# Mutating a nanobody against a polyhydroxybutyrate polymerase domain protein

The target is a bacterial poly-beta-hydroxybutyrate polymerase N-terminal domain-containing protein, possibly represented here by a single domain. Its site is largely helical and mixes aromatic with charged side chains. All structures and binding effects are computed, and none is measured in an experiment.

Target sequence: MEETGRTDVHSREAWTNWYLAWTSWQIASEGMPEYEVFKRARSPYETLSAREDRPETNGQHSWADLARADTEFQRAWRDWQRASGGMPEFSSYLLALDQWERVAPREPVETGSASD

Starting nanobody (VHH, 119 residues): QVQLAETGGGLVQPGGARTLSCAASESKFRIDVMGWYRQAPGKPRELVAEIIREDILRYGDSLKGRFTISRDNAANTVNLQMNNLAPEDTALYYCNAGVSRRRYFTDYWGQGTQVTVSS

The two are predicted to dock like this:
């Protein structure tokens, strides 16, 4: 049906729709306590999760801090979604996410020669 | 973990022009969206312009075609050209970067640069 370039166009459109739906859900969530908690929990989790060269001398402290941040983030993410039940903006976000996940490109195995 | 540094703010005469620039720190994650928001005193923050991925431009409704956003991917920089500035454009202008995760997005914000339009 379509070349690889056409598949990329479909995935770009789905991604863009997902981003726009996310934006609409964020705007609609202003003033919700669960959204504020989510925003506050996201930053520490992502900061700790992104460290690849975490100091080895502080390794146990760092992993415990990450585990705590992960727990708080997962709870906050779940709570905001539950509180968004019945919001059309959240329903649209879920639909857009599902559509993106169906067309998202898989990361290719970059062996080029004998990848199996 | 994206740090954003804005430049280009300042005092401008009505009818004048100004270019804002924002440089993003190196990031392990692709920066999927870069753009500008503004906030005038007593008003909510509003979208000015953003570039989604490499090629989709979105502008706020209040700009009347006077502003142009562009992105230099090699320098990881986004620029906002503002023309025909009026006192209602006076605001703190914030650079914004968006990174997609698996099921959500993370926003990063600059400290803001003030643009003041006065006669």

Numbering is sequential along each chain and follows no antibody scheme. Mutations are always in the binder. Each variant is built on and compared with the baseline, the best design up to that point.

## Variant 1: R53L and Y104F

R53L in CDR2 and Y104F in CDR3 together leave the modelled interaction about as strong as before. Where R53 lies against target W15, leucine also reaches R6 and R12 and forms a backbone hydrogen bond to R12. F104 stays among target W22, F73 and W77, but loses the tyrosine's contacts with F38 and R42 and its hydrogen bond to E46. Elsewhere, binder I52 gains target T16, and binder K28 loses its salt bridge to target E52. Gains and losses may cancel, and the starting design remains the baseline.

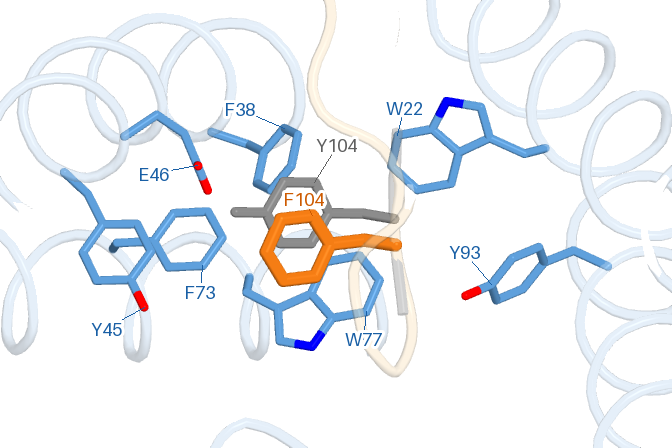
Y104F is shown with target W22, E46, F73 and W77, with the old side chain in gray, the new one in orange and target residues in blue. These views use one predicted model apiece and draw its polar contacts as dashes; the text counts only contacts that most of the models share.

## Variant 2: D32E

With D32E in CDR1, the modelled interaction gets weaker. Glutamate keeps the charge and, like aspartate, touches target W15, but the salt bridge from binder K28 to target E52 disappears. The longer side chain may fit the loop less well, although its own contacts do not show why. D32 is retained.

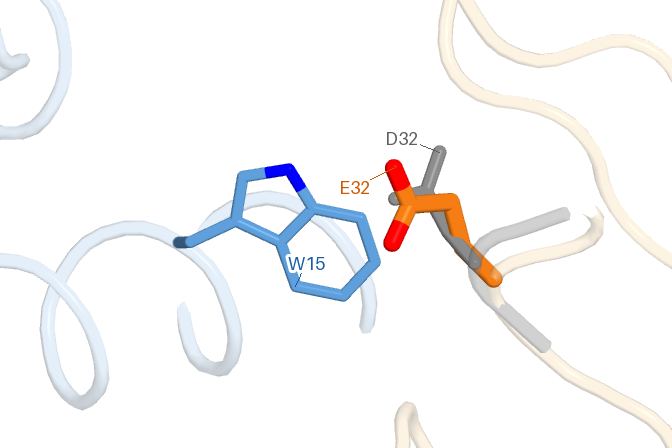
D32E is shown beside target W15.

## Variant 3: R53L

R53L alone strengthens the modelled interaction. Leucine keeps the contact with target W15 and adds both side-chain contact and a backbone hydrogen bond with R12, while neighboring binder I52 reaches target T16. A neutral side chain plausibly sits more easily beside R12 than another arginine does. The result also suggests that Y104F offsets this gain in variant 1. R53L enters the baseline.

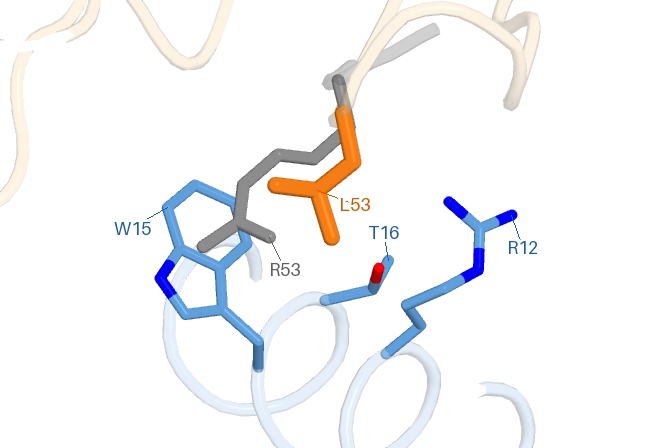
R53L is shown with target R12, W15 and T16.

## Variant 4: K28N and T106S

Combining K28N in CDR1 with T106S in CDR3 makes the modelled interaction stronger. In this baseline K28 only grazes target S49 and A50, and asparagine has no persistent contact. Serine preserves the hydrogen bond to target E46 but gives up threonine's packing against R42 and E46. These contacts do not explain the gain, and neither mutation can be credited separately. Both are carried forward.

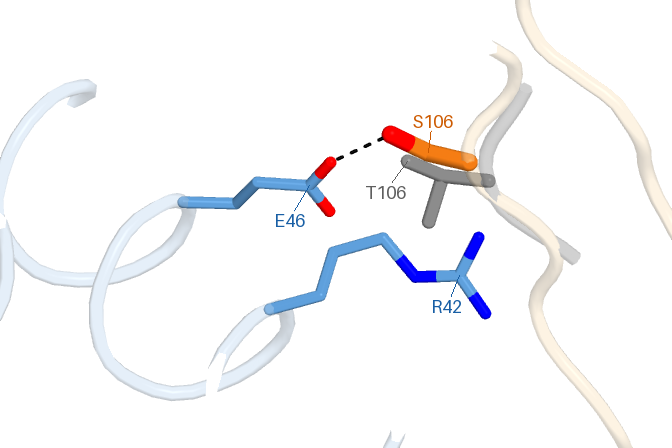
T106S is shown with target R42 and E46.

## Variant 5: D32L and S100M

The modelled interaction becomes much weaker with D32L in CDR1 and S100M in CDR3. L32 still touches target W15. M100 lies against W15 and W18 as serine does, but serine's hydrogen bond to W15 is gone, as is the backbone hydrogen bond from binder F105 to target R42. Larger nonpolar side chains might seem suited to tryptophans, yet here they find no new partners and may displace CDR3. The pair is discarded.

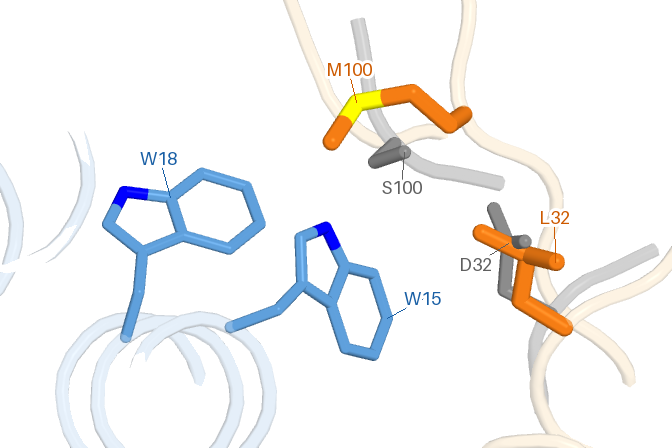
S100M and D32L are shown with target W15 and W18.

## Variant 6: Y104W

Y104W in CDR3 leaves the modelled interaction essentially unchanged. Tryptophan keeps the aromatic contacts with target W22, F73 and W77 and loses those with F38 and R42. It also donates a hydrogen bond to E46, which Y104 does not make in this baseline. The exchange appears roughly even, and the baseline keeps tyrosine.

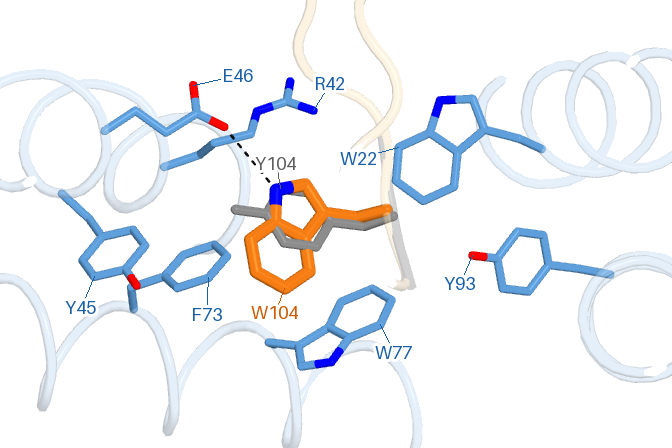
Y104W is shown with target W22, R42, E46, F73 and W77.

## Variant 7: I52R and F105Y

I52R in CDR2, paired with F105Y in CDR3, sharply weakens the modelled interaction. Isoleucine spans target W15, T16 and Y19, whereas arginine reaches only W15, and adjacent binder L53 loses its packing against R12 and W15. Y105 reproduces phenylalanine's contacts with target W15, W18, Y19 and W22 and its backbone hydrogen bond to R42. New contacts from binder L57 to target Y19 and binder R101 to target E46 do not compensate. The visible losses center on CDR2, but a cost from burying the tyrosine hydroxyl cannot be excluded. Neither mutation is kept.

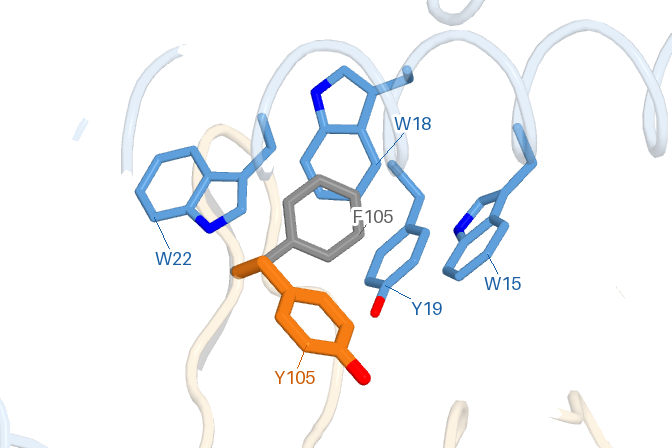
F105Y is shown with target W15, W18, Y19 and W22.

## Variant 8: G98V and Y104W

G98V and Y104W, both in CDR3, give a stronger modelled interaction. Glycine has no lasting contact, while valine supplies a small nonpolar surface against target Y19. W104 again touches target W22, F73 and W77 and hydrogen-bonds to E46, giving up F38 and R42. Because Y104W alone is neutral on the same baseline, valine is the likely source of the gain, though it may depend on the tryptophan. Both join the baseline.

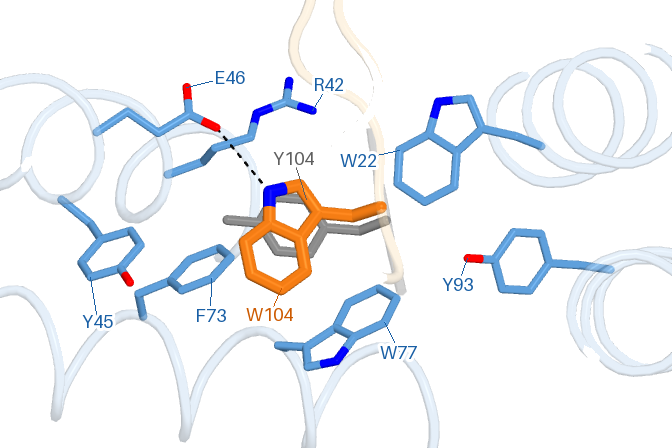
Y104W is shown with target W22, R42, E46, F73 and W77.

## Variant 9: L53I and D55N

Little changes in the strength of the modelled interaction with L53I and D55N in CDR2. Isoleucine retains target W15 but loses leucine's contacts with R6 and R12, including the backbone hydrogen bond. Asparagine removes D55's salt bridge to R12. Meanwhile, binder I56 gains target T16 and binder S100 hydrogen-bonds to target W15. These gains may compensate, or the R12 contacts may simply contribute little. The baseline stands.

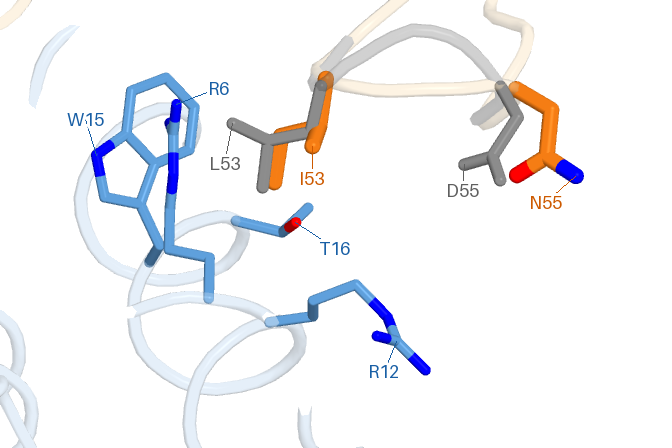
L53I and D55N are shown with target R6, R12, W15 and T16.

## Variant 10: R102K and D107I

Introducing R102K and D107I into CDR3 weakens the modelled interaction. Lysine keeps the positive charge but not arginine's salt bridge to target E107, and only brushes W18 and L97. Isoleucine trades D107's salt bridge to target R42 for nonpolar contact with W22. Lost charge pairing is a plausible cause, although each mutation's share is unknown. Both are dropped.

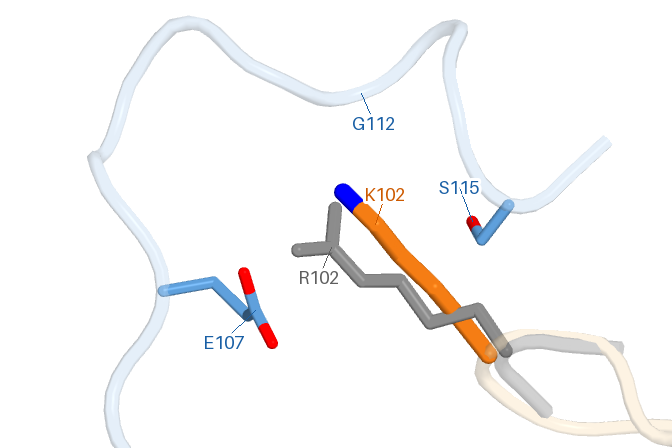
R102K is shown with target E107, G112 and S115.

## Variant 11: E50Y and L53T

E50Y with L53T, both in CDR2, produces a far weaker modelled interaction. Y50 still lies against target Y19 but lacks glutamate's hydrogen bond to it. T53 loses leucine's hold on target R6, R12 and W15. Binder D55 also loses its salt bridge to R12, and binder R58 leaves target L20. Since variant 9 tolerates losing the R12 contacts, the likelier causes are the change beside Y19 or the loss of W15 packing at position 53. The baseline is unchanged.

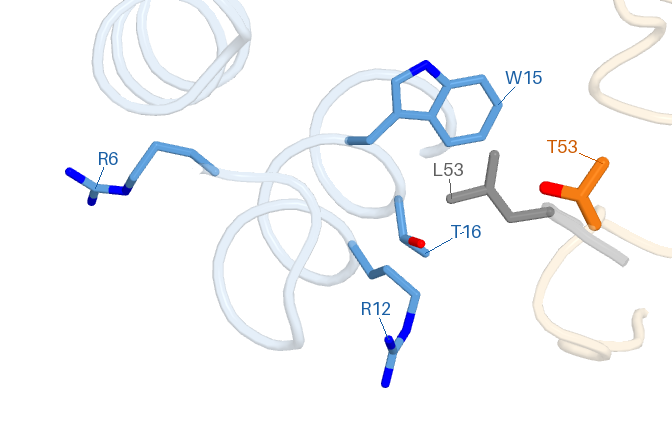
L53T is shown with target R6, R12, W15 and T16.

## Variant 12: S106A

After S106A in CDR3, the modelled interaction is about the same. Alanine touches target E46 but cannot form serine's side-chain hydrogen bond. That bond appears dispensable, perhaps because binder R101 and W104 also engage E46. Serine stays in the baseline.

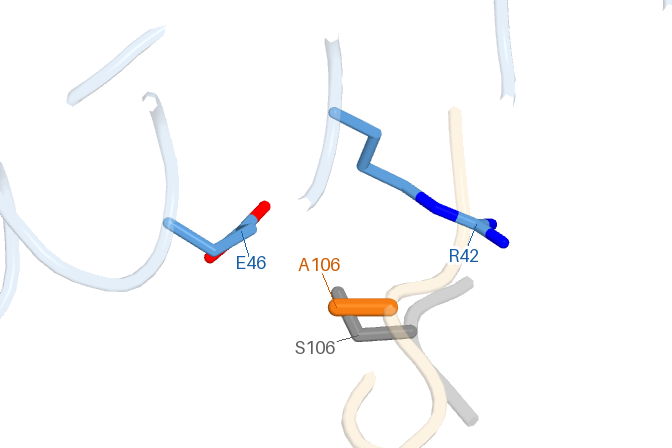
S106A is shown with target R42 and E46.

## Variant 13: E50F and S100N

E50F in CDR2 and S100N in CDR3 weaken the modelled interaction greatly. Phenylalanine contacts target Y19 and L20 but cannot hydrogen-bond to Y19, while N100 touches W15 and W18 as serine does. Binder R101 gains packing against target E46. However, binder D32 loses the salt bridge it makes to target R6 in this baseline, and binder R58 and R103 lose target L20 and L97, respectively. As in variant 11, a ring at position 50 accompanies the loss of the Y19 hydrogen bond and the R58 contact, which suggests crowding, though S100N may contribute. Neither is adopted.

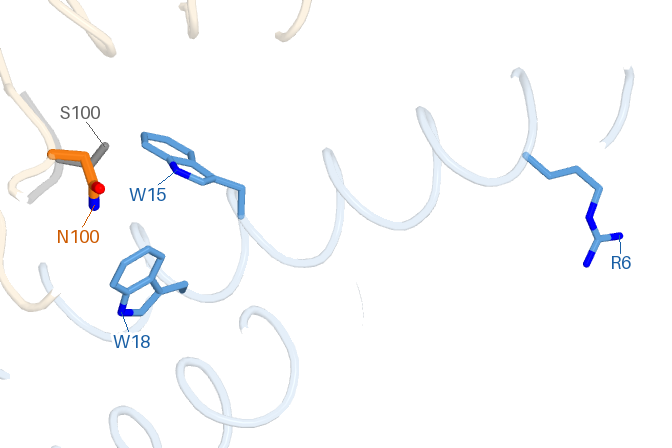
S100N is shown with target R6, W15 and W18.

## Variant 14: D32L and F105L

A much weaker modelled interaction follows from D32L in CDR1 and F105L in CDR3. L32 keeps target W15 but cannot form the salt bridge to R6. L105 has the same partners as phenylalanine, though it may fill the aromatic groove less fully. Binder S100 loses target W18 and binder R103 loses target L97. New contacts, from binder S100, R101 and W104 to target W15, E46 and Y45 respectively, do not make up the difference. D32L is shared with variant 5, making it a suspect without isolating it. The baseline keeps D32 and F105.

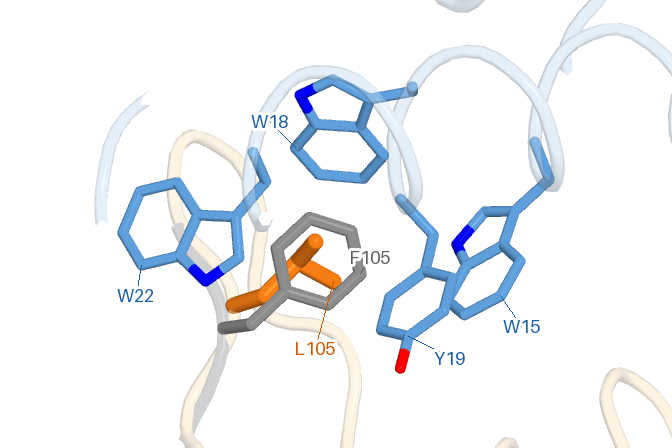
F105L is shown with target W15, W18, Y19 and W22.

## Variant 15: R58V and F105G

With R58V in CDR2 and F105G in CDR3, the modelled interaction is far weaker. The shorter valine no longer reaches target L20. Glycine preserves the backbone hydrogen bond to target R42 but removes all of the ring's contacts with W15, W18, Y19 and W22. Emptying this aromatic groove is probably the larger cost, although the effects are not separated. Both mutations are discarded.

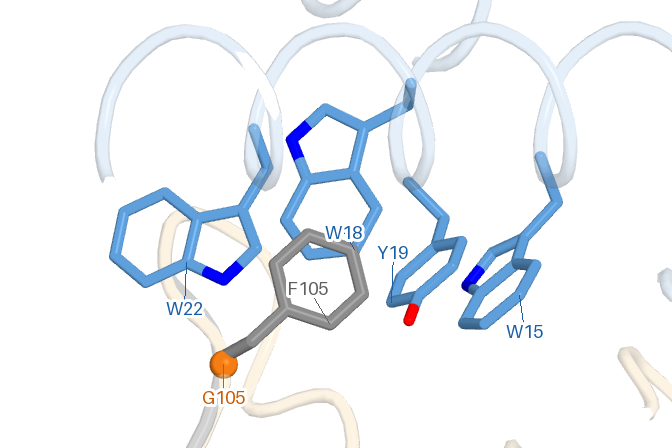
F105G is shown with target W15, W18, Y19 and W22.

## Variant 16: Y108S

Y108S in CDR3 makes no appreciable difference to the modelled interaction. Tyrosine has only a glancing contact with target E46, and serine has no consistent one, as expected of a position at the edge of the interface. Y108 is retained.

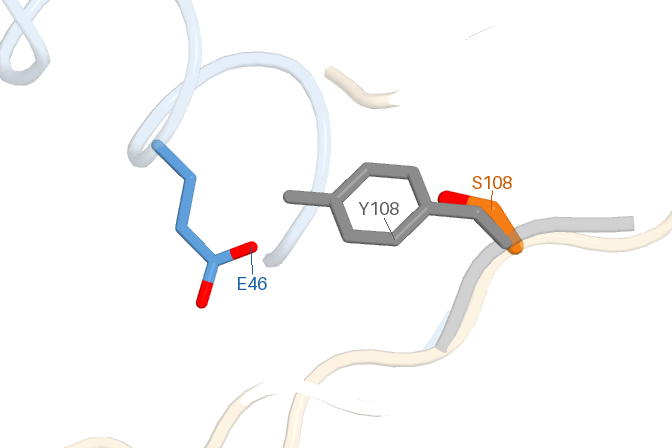
Y108S is shown beside target E46.

## The best design

Variant 8 is the best design overall, carrying K28N, R53L, G98V, Y104W and T106S. Its modelled interaction is much stronger than that of the starting nanobody, and its interface is predicted with confidence.

Final sequence: QVQLAETGGGLVQPGGARTLSCAASESNFRIDVMGWYRQAPGKPRELVAEIILEDILRYGDSLKGRFTISRDNAANTVNLQMNNLAPEDTALYYCNAVVSRRRWFSDYWGQGTQVTVSS

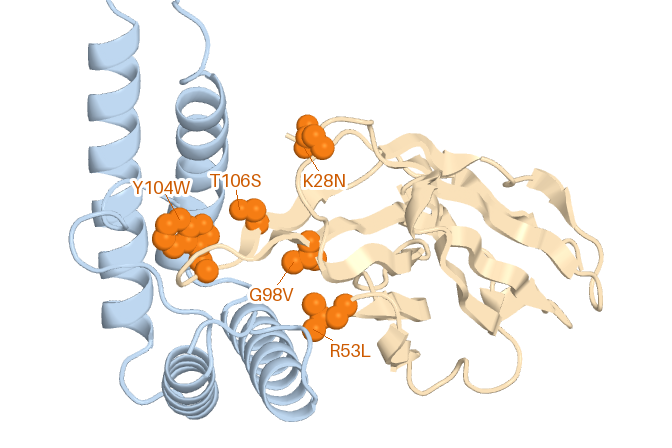
The whole final complex is shown with the target in pale blue, the binder in pale orange and the side chains that differ from the start as orange spheres.

## What the target wants from a binder

The predictions favor close coverage of the target's aromatic residues. Binder F105 sits among W15, W18, Y19 and W22, and a large aromatic residue at binder position 104, tyrosine or tryptophan, meets W22, F73 and W77. Aliphatic binder side chains V33, I52, L53 and V98 cover the W15 and Y19 surface. Leucine in place of arginine at position 53 is the one predicted gain shown by a single mutation.

Around this core, the models favor keeping the binder's polar partners: E50 for target Y19, D32 for target R6, R102 for target E107 and D107 for target R42, with a small serine at position 100. Most of this evidence comes from paired mutations. Binder R101 and R103 also pair with target E46 and E101, but are not varied. Binder positions 106 and 108 tolerate small side chains, and the D55 salt bridge appears replaceable.

The predictions argue against lengthening D32 or making it nonpolar. With the same caveat about pairs, they also disfavor rings at position 50, arginine at 52, threonine at 53, larger residues at 100 and replacement of F105. Added nonpolar bulk appears useful where it fills unused space, as at position 98, and unfavorable where it displaces an established polar partner.